# How an Antibody Fv Meets a DUF357 Domain-Containing Protein, Edit by Edit

The target is a DUF357 domain-containing protein from the DPANN group, and the sequence shown may be only one domain of it: MYSKNNTEIELESQTIKWLKKAKKKLEEHKNKKNQKKFIIKNADCYIKDTYYFLEQNDYIRGFESIIWAWALLEIGE

The starting antibody Fv, with VH and VL each numbered sequentially from its own first residue: VH: EVQLQQSGPELVKPGASVKMSCKASGYTFTYYAMHWVKQKPGQGLEWIGYISAKNGETKYNEKFKGKATLTSDKSSSTAYMELSSLTSEDSAVYYCARGKTLDYWGQGTLVTVSA VL: DIVMTQSPATLSVTPGDRVSLSCRASQSVGYNLHWYRQKSHESPRLLIKYGDELESGIPSRFSGSGSGSDFTLSINSVEPEDVGVYYCQNSYRRIPTFGSGTKLEIK

Backbone model:
Amino acid sequence: MYSKNNTEIELESQTIKWLKKAKKKLEEHKNKKNQKKFIIKNADCYIKDTYYFLEQNDYIRGFESIIWAWALLEIGE
Amino acid sequence: EVQLQQSGPELVKPGASVKMSCKASGYTFTYYAMHWVKQKPGQGLEWIGYISAKNGETKYNEKFKGKATLTSDKSSSTAYMELSSLTSEDSAVYYCARGKTLDYWGQGTLVTVSA
Amino acid sequence: DIVMTQSPATLSVTPGDRVSLSCRASQSVGYNLHWYRQKSHESPRLLIKYGDELESGIPSRFSGSGSGSDFTLSINSVEPEDVGVYYCQNSYRRIPTFGSGTKLEIK
Repeated sequence: MYSKNNTEIELESQTIKWLKKAKKKLEEHKNKKNQKKFIIKNADCYIKDTYYFLEQNDYIRGFESIIWAWALLEIGE
Repeated sequence: EVQLQQSGPELVKPGASVKMSCKASGYTFTYYAMHWVKQKPGQGLEWIGYISAKNGETKYNEKFKGKATLTSDKSSSTAYMELSSLTSEDSAVYYCARGKTLDYWGQGTLVTVSA
Repeated sequence: DIVMTQSPATLSVTPGDRVSLSCRASQSVGYNLHWYRQKSHESPRLLIKYGDELESGIPSRFSGSGSGSDFTLSINSVEPEDVGVYYCQNSYRRIPTFGSGTKLEIK
């Protein structure tokens, strides 16, 4: 019997996918003339937390962290 | 400046055991698992196992169960690997490497098993 | 166990060539695929993580692509310092495994 795709597998995949998106968006913020240091610093912290949670196989908190990074970068646009 | 400094080369007899070390610096030791990798001369890389620096949990490649034993010491930020019942097949360079992505590697410990 | 198959086994090139190295997994690993270069008498060095993320300090001529089971490492203009053996490794939740390597040589 083939096992179903489960929430953990999907969370890992989505965490890595959004990590890639957030890192790209962070670099766009760094390249702006009037870069917002608060946004850049805090988004970078959430990205570091995402790597930490991936290392721990904690995909729930990994996904949570990267969504915070993304939300912060969206607000700062 | 993350560094993984491994212990020096070992020349040992068949049947003996050897314990090597990997001292970590430049990062929070408990945040990353330590992986160990074997490379025989002129050959590829073979994963041995990892140890969680946080809680001591280990996972081994089935091929190395009973051969390798992984331990660590949080207070000295050092990971250890012991190889037992050595044979000539164990002659290799052994690396430690940090985390899931193996983003930093030690310089390797050469183990030579010779009668 | 996930088998990682690298091709070609050896690649001989001229400086400036564009090259592509293949790594295939026997089952999907998602984005959990990392690339390393090992120069003669040195430890391996991480080049690309999670399929396409360039590691800090690695020249931009290196790039990665792919997901799931088919991955490619590309060097858009090979330099003499790129000689070495290139390994892929999956970190997917099972036993991590390395490919057999691709040796890059200069003609």

Nothing here is measured in a laboratory: the structures are modelled, each effect is called from a structure prediction model's own score for the interface, and whether any design really binds is unknown.

## 1. VH G99→R

What happens when G99, in CDR-H3 of VH, becomes R? The glycine has no side chain and makes only slight contact with the target's E55, so the edit puts a long, positively charged side chain where there was almost nothing.

The modelled interface deteriorates sharply, and the template stays as it was. The prediction no longer settles on a reliable placement for the antibody, so there are no new contacts to read. R could in principle attract E55, but its bulk may be too much for this spot.

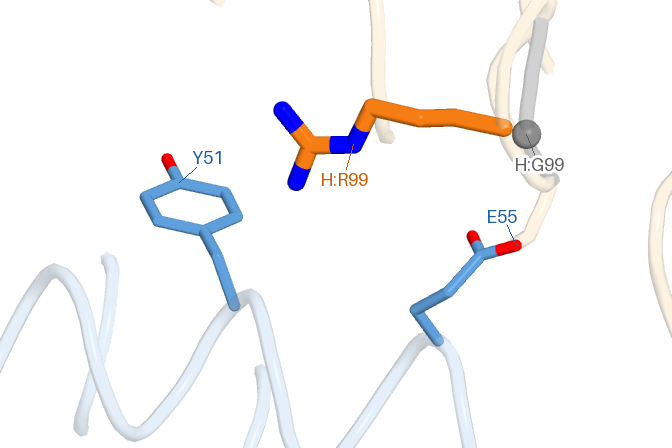
In this close-up of VH G99→R, the old side chain is gray, the new one orange, and the target's Y51 and E55 blue. In every panel, a dashed line is a polar contact in that particular model; a bond that most other predictions lack is treated as absent in the text.

## 2. VL D52→Q

Does D52, in CDR-L2 of VL, need its negative charge? It forms a salt bridge with the target's K20, and D52→Q keeps a polar side chain while removing that charge.

The modelled interface holds level, so the template is unchanged. Q52 hydrogen-bonds to K20 and rests against it. Nearby, VL Y50 gains contact with the target's L54 but loses its backbone hydrogen bond to K20. A neutral polar contact seems able to stand in for the charged one.

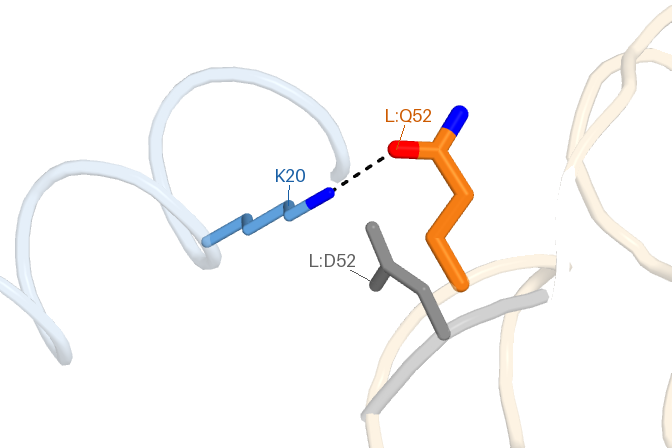
VL D52→Q is shown beside the target's K20.

## 3. VH Y32→H

Can a smaller, more polar ring replace Y32 in CDR-H1 of VH? The tyrosine lies against the target's E55, and the edit is Y32→H.

The modelled interface deteriorates, and the template keeps Y32. H32 still touches E55, and VL R94 picks up contact with the target's N57. However, the backbone hydrogen bond from VH A33 to E55 disappears, as does the hydrogen bond from VH K100 to N57. Losing those two neighbouring bonds may account for the drop, since the ring's own contact survives.

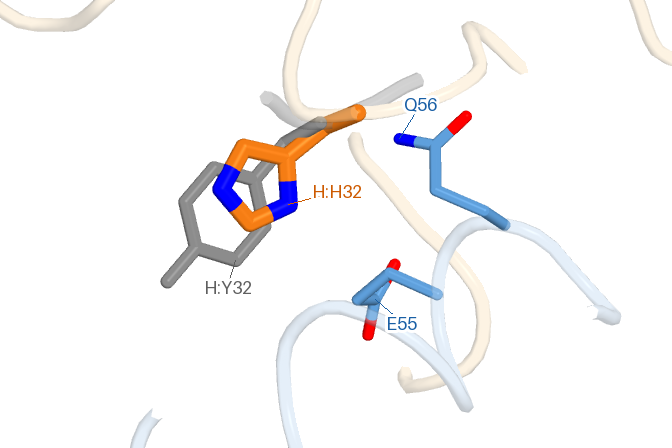
VH Y32→H is shown with the target's E55 and Q56.

## 4. VH S52→I

What can a greasy side chain do at position 52, in CDR-H2 of VH? S52 has no lasting contact with the target, and S52→I replaces a small polar group with a larger hydrophobic one.

The modelled interface improves, and the edit is carried forward. I52 now packs against the target's Q56 and N57. Around it, VH T30 gains a backbone hydrogen bond to Q56, while VH Y50 and K54 gain hydrogen bonds to N57 and Y52. VL gives up some contacts, including the hydrogen bond from N32 to E12. The likely benefit is the added hydrophobic surface on Q56 and N57.

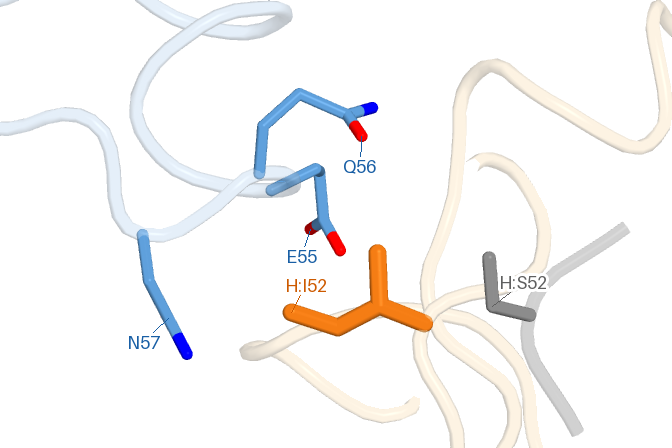
VH S52→I is shown with the target's E55, Q56 and N57.

## 5. VL N32→L

With VH I52 in the template, is N32 in CDR-L1 of VL still the best fit? It now rests on the target's I16 without hydrogen-bonding to E12, and N32→L trades its polar side chain for a hydrophobic one of similar size.

This variant is an improvement in the modelled interface, and L32 joins the template. The leucine packs against E12, and VL K49 no longer sits close to the like-charged K23 of the target. A hydrophobic side chain probably suits a position that was already making contact by packing.

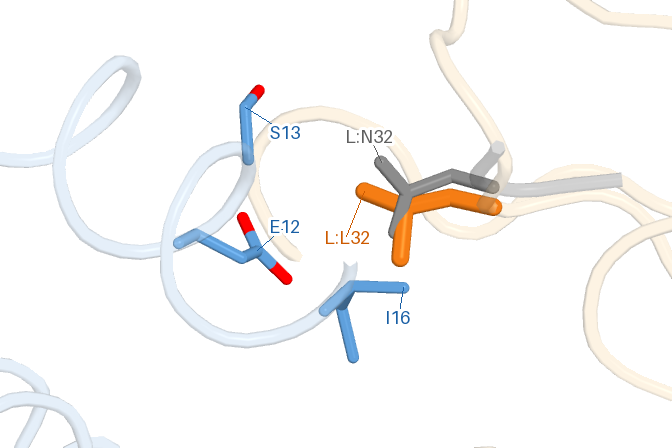
VL N32→L is shown with the target's E12, S13 and I16.

## 6. VH G99→W

Would a large aromatic side chain do better than a charged one at VH position 99? G99 still only grazes the target's E55, and the edit is G99→W.

Again the modelled interface deteriorates by a wide margin, and the glycine stays. The model finds no placement it can trust, so no contacts can be credited to W99. As R is charged and W is not, the feature they share, size, is the more likely problem.

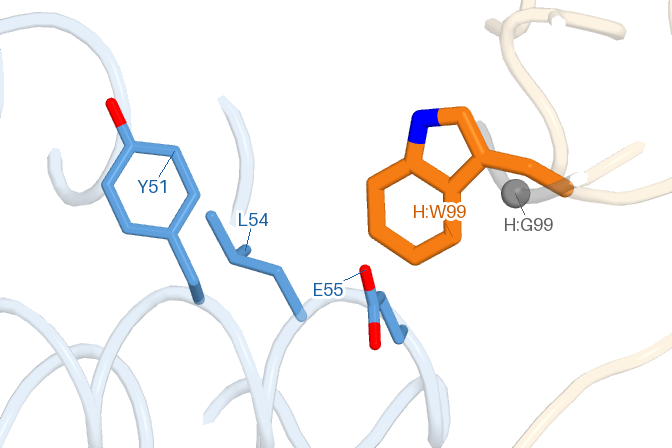
VH G99→W is shown with the target's Y51, L54 and E55.

## 7. VL Y92→A

How much does Y92, in CDR-L3 of VL, contribute? Its ring packs on the target's I9, and Y92→A cuts the side chain back to a single methyl group.

The modelled interface improves, and A92 enters the template. Yet A92 has no lasting contact with the target, and VL R94 also stops packing on Y59. The listed contacts show only losses, so they do not explain the gain. Relief from a bulky ring is possible, but unproven.

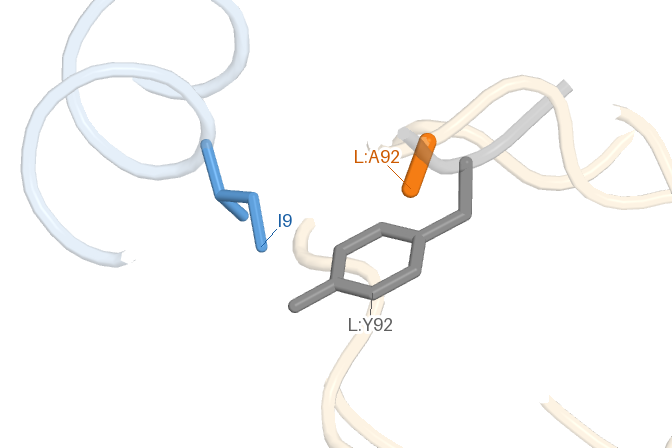
VL Y92→A is shown beside the target's I9.

## 8. VH G99→Y

Tyrosine is common in antibody loops, so could it succeed at VH position 99? As before, G99 has only a marginal contact with the target's E55, and the edit is G99→Y.

It does not help: the modelled interface deteriorates greatly, and the template is untouched. Once more the predicted placement is unreliable. R, W and Y differ in charge and polarity, but all are far larger than G, which again points to limited room.

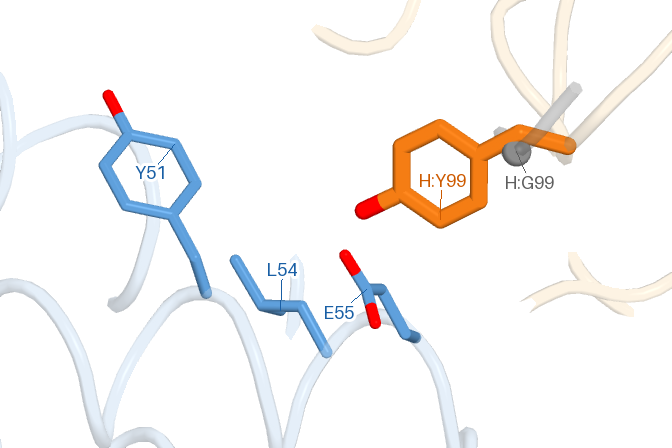
VH G99→Y is shown with the target's Y51, L54 and E55.

## 9. VL Y31→E

Three lysines, K17, K20 and K23, line this side of the target. Would a negative charge in CDR-L1 of VL make use of them? Y31 packs on I16, K17 and K20, and the edit is Y31→E.

There is no real change in the modelled interface, and Y31 remains. E31 still touches I16 and K17 and forms a salt bridge with K20, but VL E53 loses its own salt bridge with K20. One charged contact appears to be exchanged for another, with little net gain.

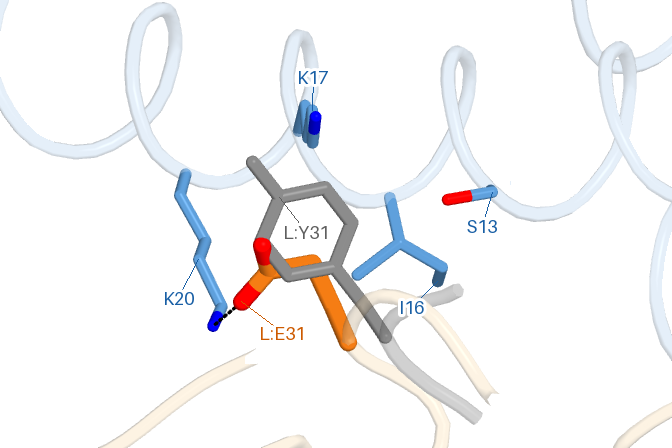
VL Y31→E is shown with the target's S13, I16, K17 and K20.

## 10. VH K100→T

K100, in CDR-H3 of VH, looks like a busy residue. Its side chain forms a salt bridge with the target's E12, hydrogen-bonds to N57 and Y59, and packs on L54 and E55, while its backbone hydrogen-bonds to E55. What does K100→T cost?

Very little, it seems: the modelled interface stays about where it was, and the template keeps K100. T100 retains the backbone bond to E55 and adds a side-chain hydrogen bond to the same residue. The salt bridge between VL R94 and the target's E8 is lost as well. The surviving backbone bond may matter more than the many side-chain contacts.

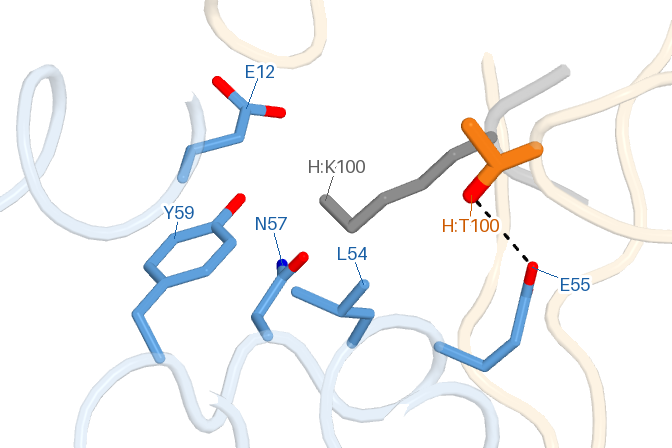
VH K100→T is shown with the target's E12, L54, E55, N57 and Y59.

## 11. VH K54→R

Does it matter which positive side chain sits at position 54, in CDR-H2 of VH? K54 hydrogen-bonds to the target's Y52 and packs on Q56, and K54→R preserves the charge.

The modelled interface is essentially unmoved, so K54 stays. R54 packs on Q56 and hydrogen-bonds to it, while the bond to Y52 goes. With charge kept and one polar contact replacing another, a flat result is reasonable.

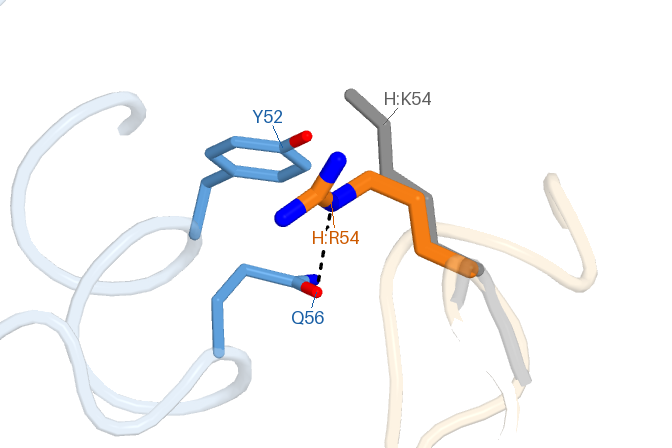
VH K54→R is shown with the target's Y52 and Q56.

## 12. VH A33→K

A33, in CDR-H1 of VH, meets the target through a backbone hydrogen bond to E55. Can a long, positively charged side chain add to that, through A33→K?

Yes, in the prediction: the modelled interface improves, and K33 becomes part of the template. The backbone bond stays, and the new side chain packs on E55 and hydrogen-bonds to N57. VH K100 meanwhile gives up its packing on L54 and E55 and its bond to N57. A positive side chain beside the acidic E55 is a sensible match, and K33 seems to take over part of K100's work.

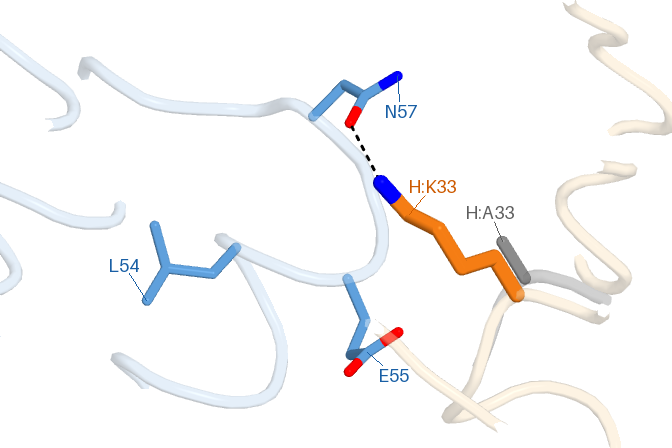
VH A33→K is shown with the target's L54, E55 and N57.

## 13. VL Y31→E

Does Y31→E in VL fare differently now that the template carries A92 and VH K33? Y31 still packs on the target's I16, K17 and K20.

The modelled interface again comes out about level, and Y31 stays. E31 packs on K20 and forms a salt bridge with it, but VL E53 once more loses its salt bridge to K20. VL Y50 also stops packing on Y51, and VH E57 loses a hydrogen bond to N57. As before, the new charge pair seems offset by losses nearby.

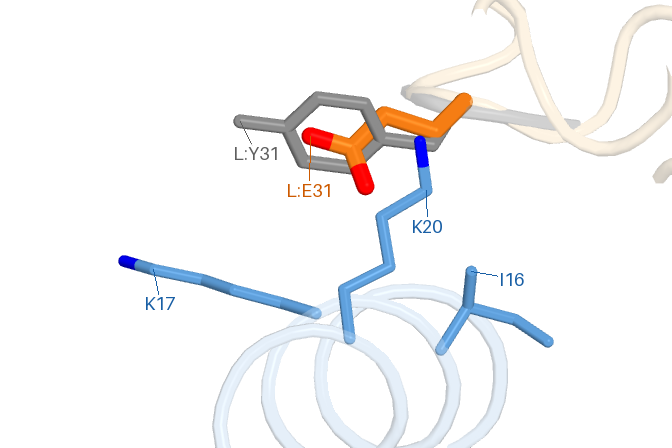
VL Y31→E, on the newer template, is shown with the target's I16, K17 and K20.

## 14. VH K54→N

If R can replace K54 in VH without much effect, can a shorter, uncharged side chain? In this template K54 packs on the target's Q56, and the edit is K54→N.

The modelled interface neither gains nor loses appreciably, and K54 is kept. N54 hydrogen-bonds to Y52 instead of packing on Q56. Position 54 apparently tolerates changes in both length and charge.

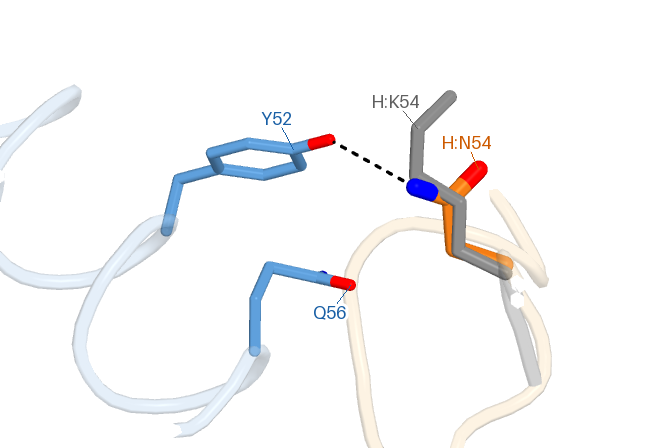
VH K54→N is shown with the target's Y52 and Q56.

## 15. VH I52→Q

Is it the size of I52 in VH that counts, or its hydrophobic character? I52 packs on the target's Q56 and N57, and I52→Q keeps a fair-sized side chain but makes it polar.

The modelled interface deteriorates heavily, and I52 stays. Q52 does hydrogen-bond to Q56, and VH K33 forms a salt bridge with E55. Even so, T30 loses its backbone bond to Q56, and K33 loses its bond to N57. Hydrophobic packing appears to be worth more here than an extra polar contact.

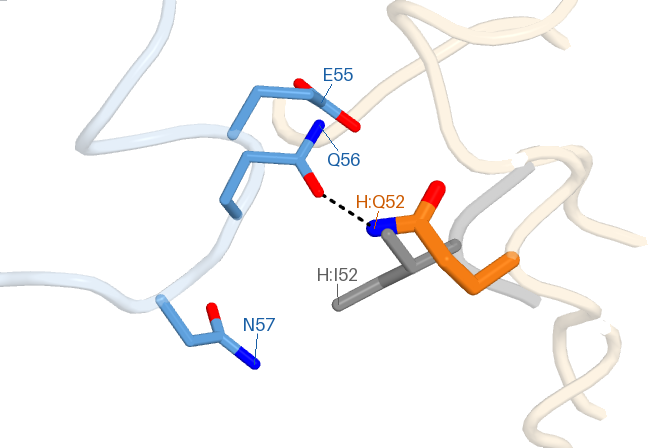
VH I52→Q is shown with the target's E55, Q56 and N57.

## 16. VH K100→V

With K33 in place, does VH still need a charge at position 100? K100 now has a salt bridge with the target's E12 and a backbone hydrogen bond to E55, and K100→V removes the charge altogether.

The modelled interface is nearly the same, so K100 remains. V100 keeps the backbone bond and packs on E55. As with T100, losing the salt bridge to E12 carries no clear predicted penalty.

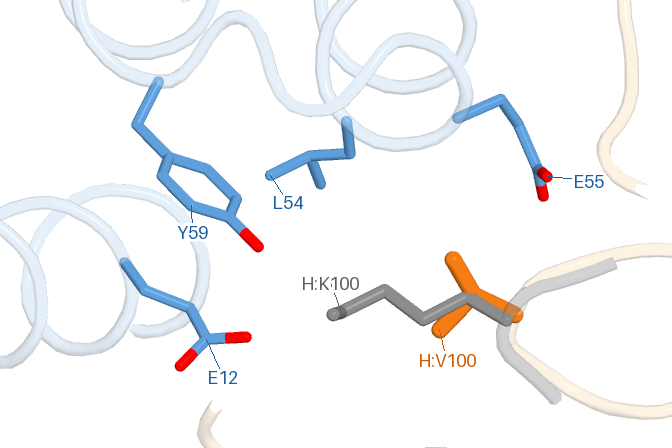
VH K100→V is shown with the target's E12, L54, E55 and Y59.

## Where does the template end up?

The best design carries VH A33→K and S52→I with VL N32→L and Y92→A, and its modelled interface is far better than the starting one: VH: EVQLQQSGPELVKPGASVKMSCKASGYTFTYYKMHWVKQKPGQGLEWIGYIIAKNGETKYNEKFKGKATLTSDKSSSTAYMELSSLTSEDSAVYYCARGKTLDYWGQGTLVTVSA VL: DIVMTQSPATLSVTPGDRVSLSCRASQSVGYLLHWYRQKSHESPRLLIKYGDELESGIPSRFSGSGSGSDFTLSINSVEPEDVGVYYCQNSARRIPTFGSGTKLEIK

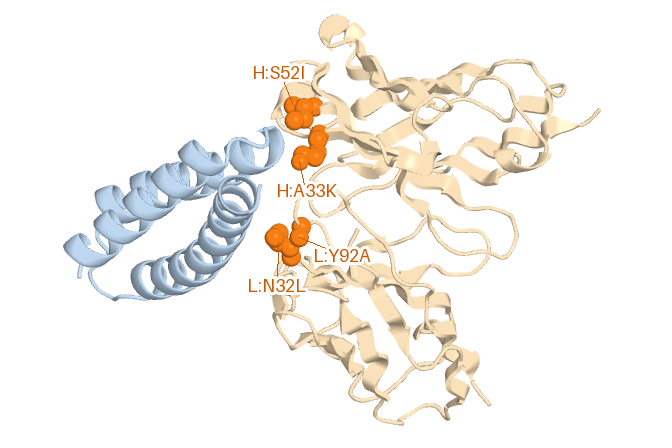
The whole final complex shows the target in pale blue and the binder in pale orange, with the side chains that differ from the start as orange spheres.

## What does this target want from a binder?

The predictions favor a VH that grips the stretch from Y52 to N57. Position 52 wants a hydrophobic side chain: I does better than S and much better than Q. Position 33 gains from K, which reaches E55 and N57. Position 32 favors Y over H, and position 99 is best left as G, since R, W and Y all spoil the predicted placement.

In VL, position 32 favors L over N against E12 and I16. Position 92 does better with A than with Y, though the contacts do not show why. D52 and E53 offer negative charge to K20 and K23, but Q at 52 does equally well, and E53 itself is untested.

Some positions are forgiving. VH 54 accepts K, R or N, VH 100 accepts K, T or V, and VL 31 accepts Y or E, all with little predicted change. An eye-catching salt bridge is therefore no proof that a residue is essential.

The things to avoid are bulk at VH 99, a polar side chain at VH 52, and a new charge that merely draws a lysine away from a partner it already has.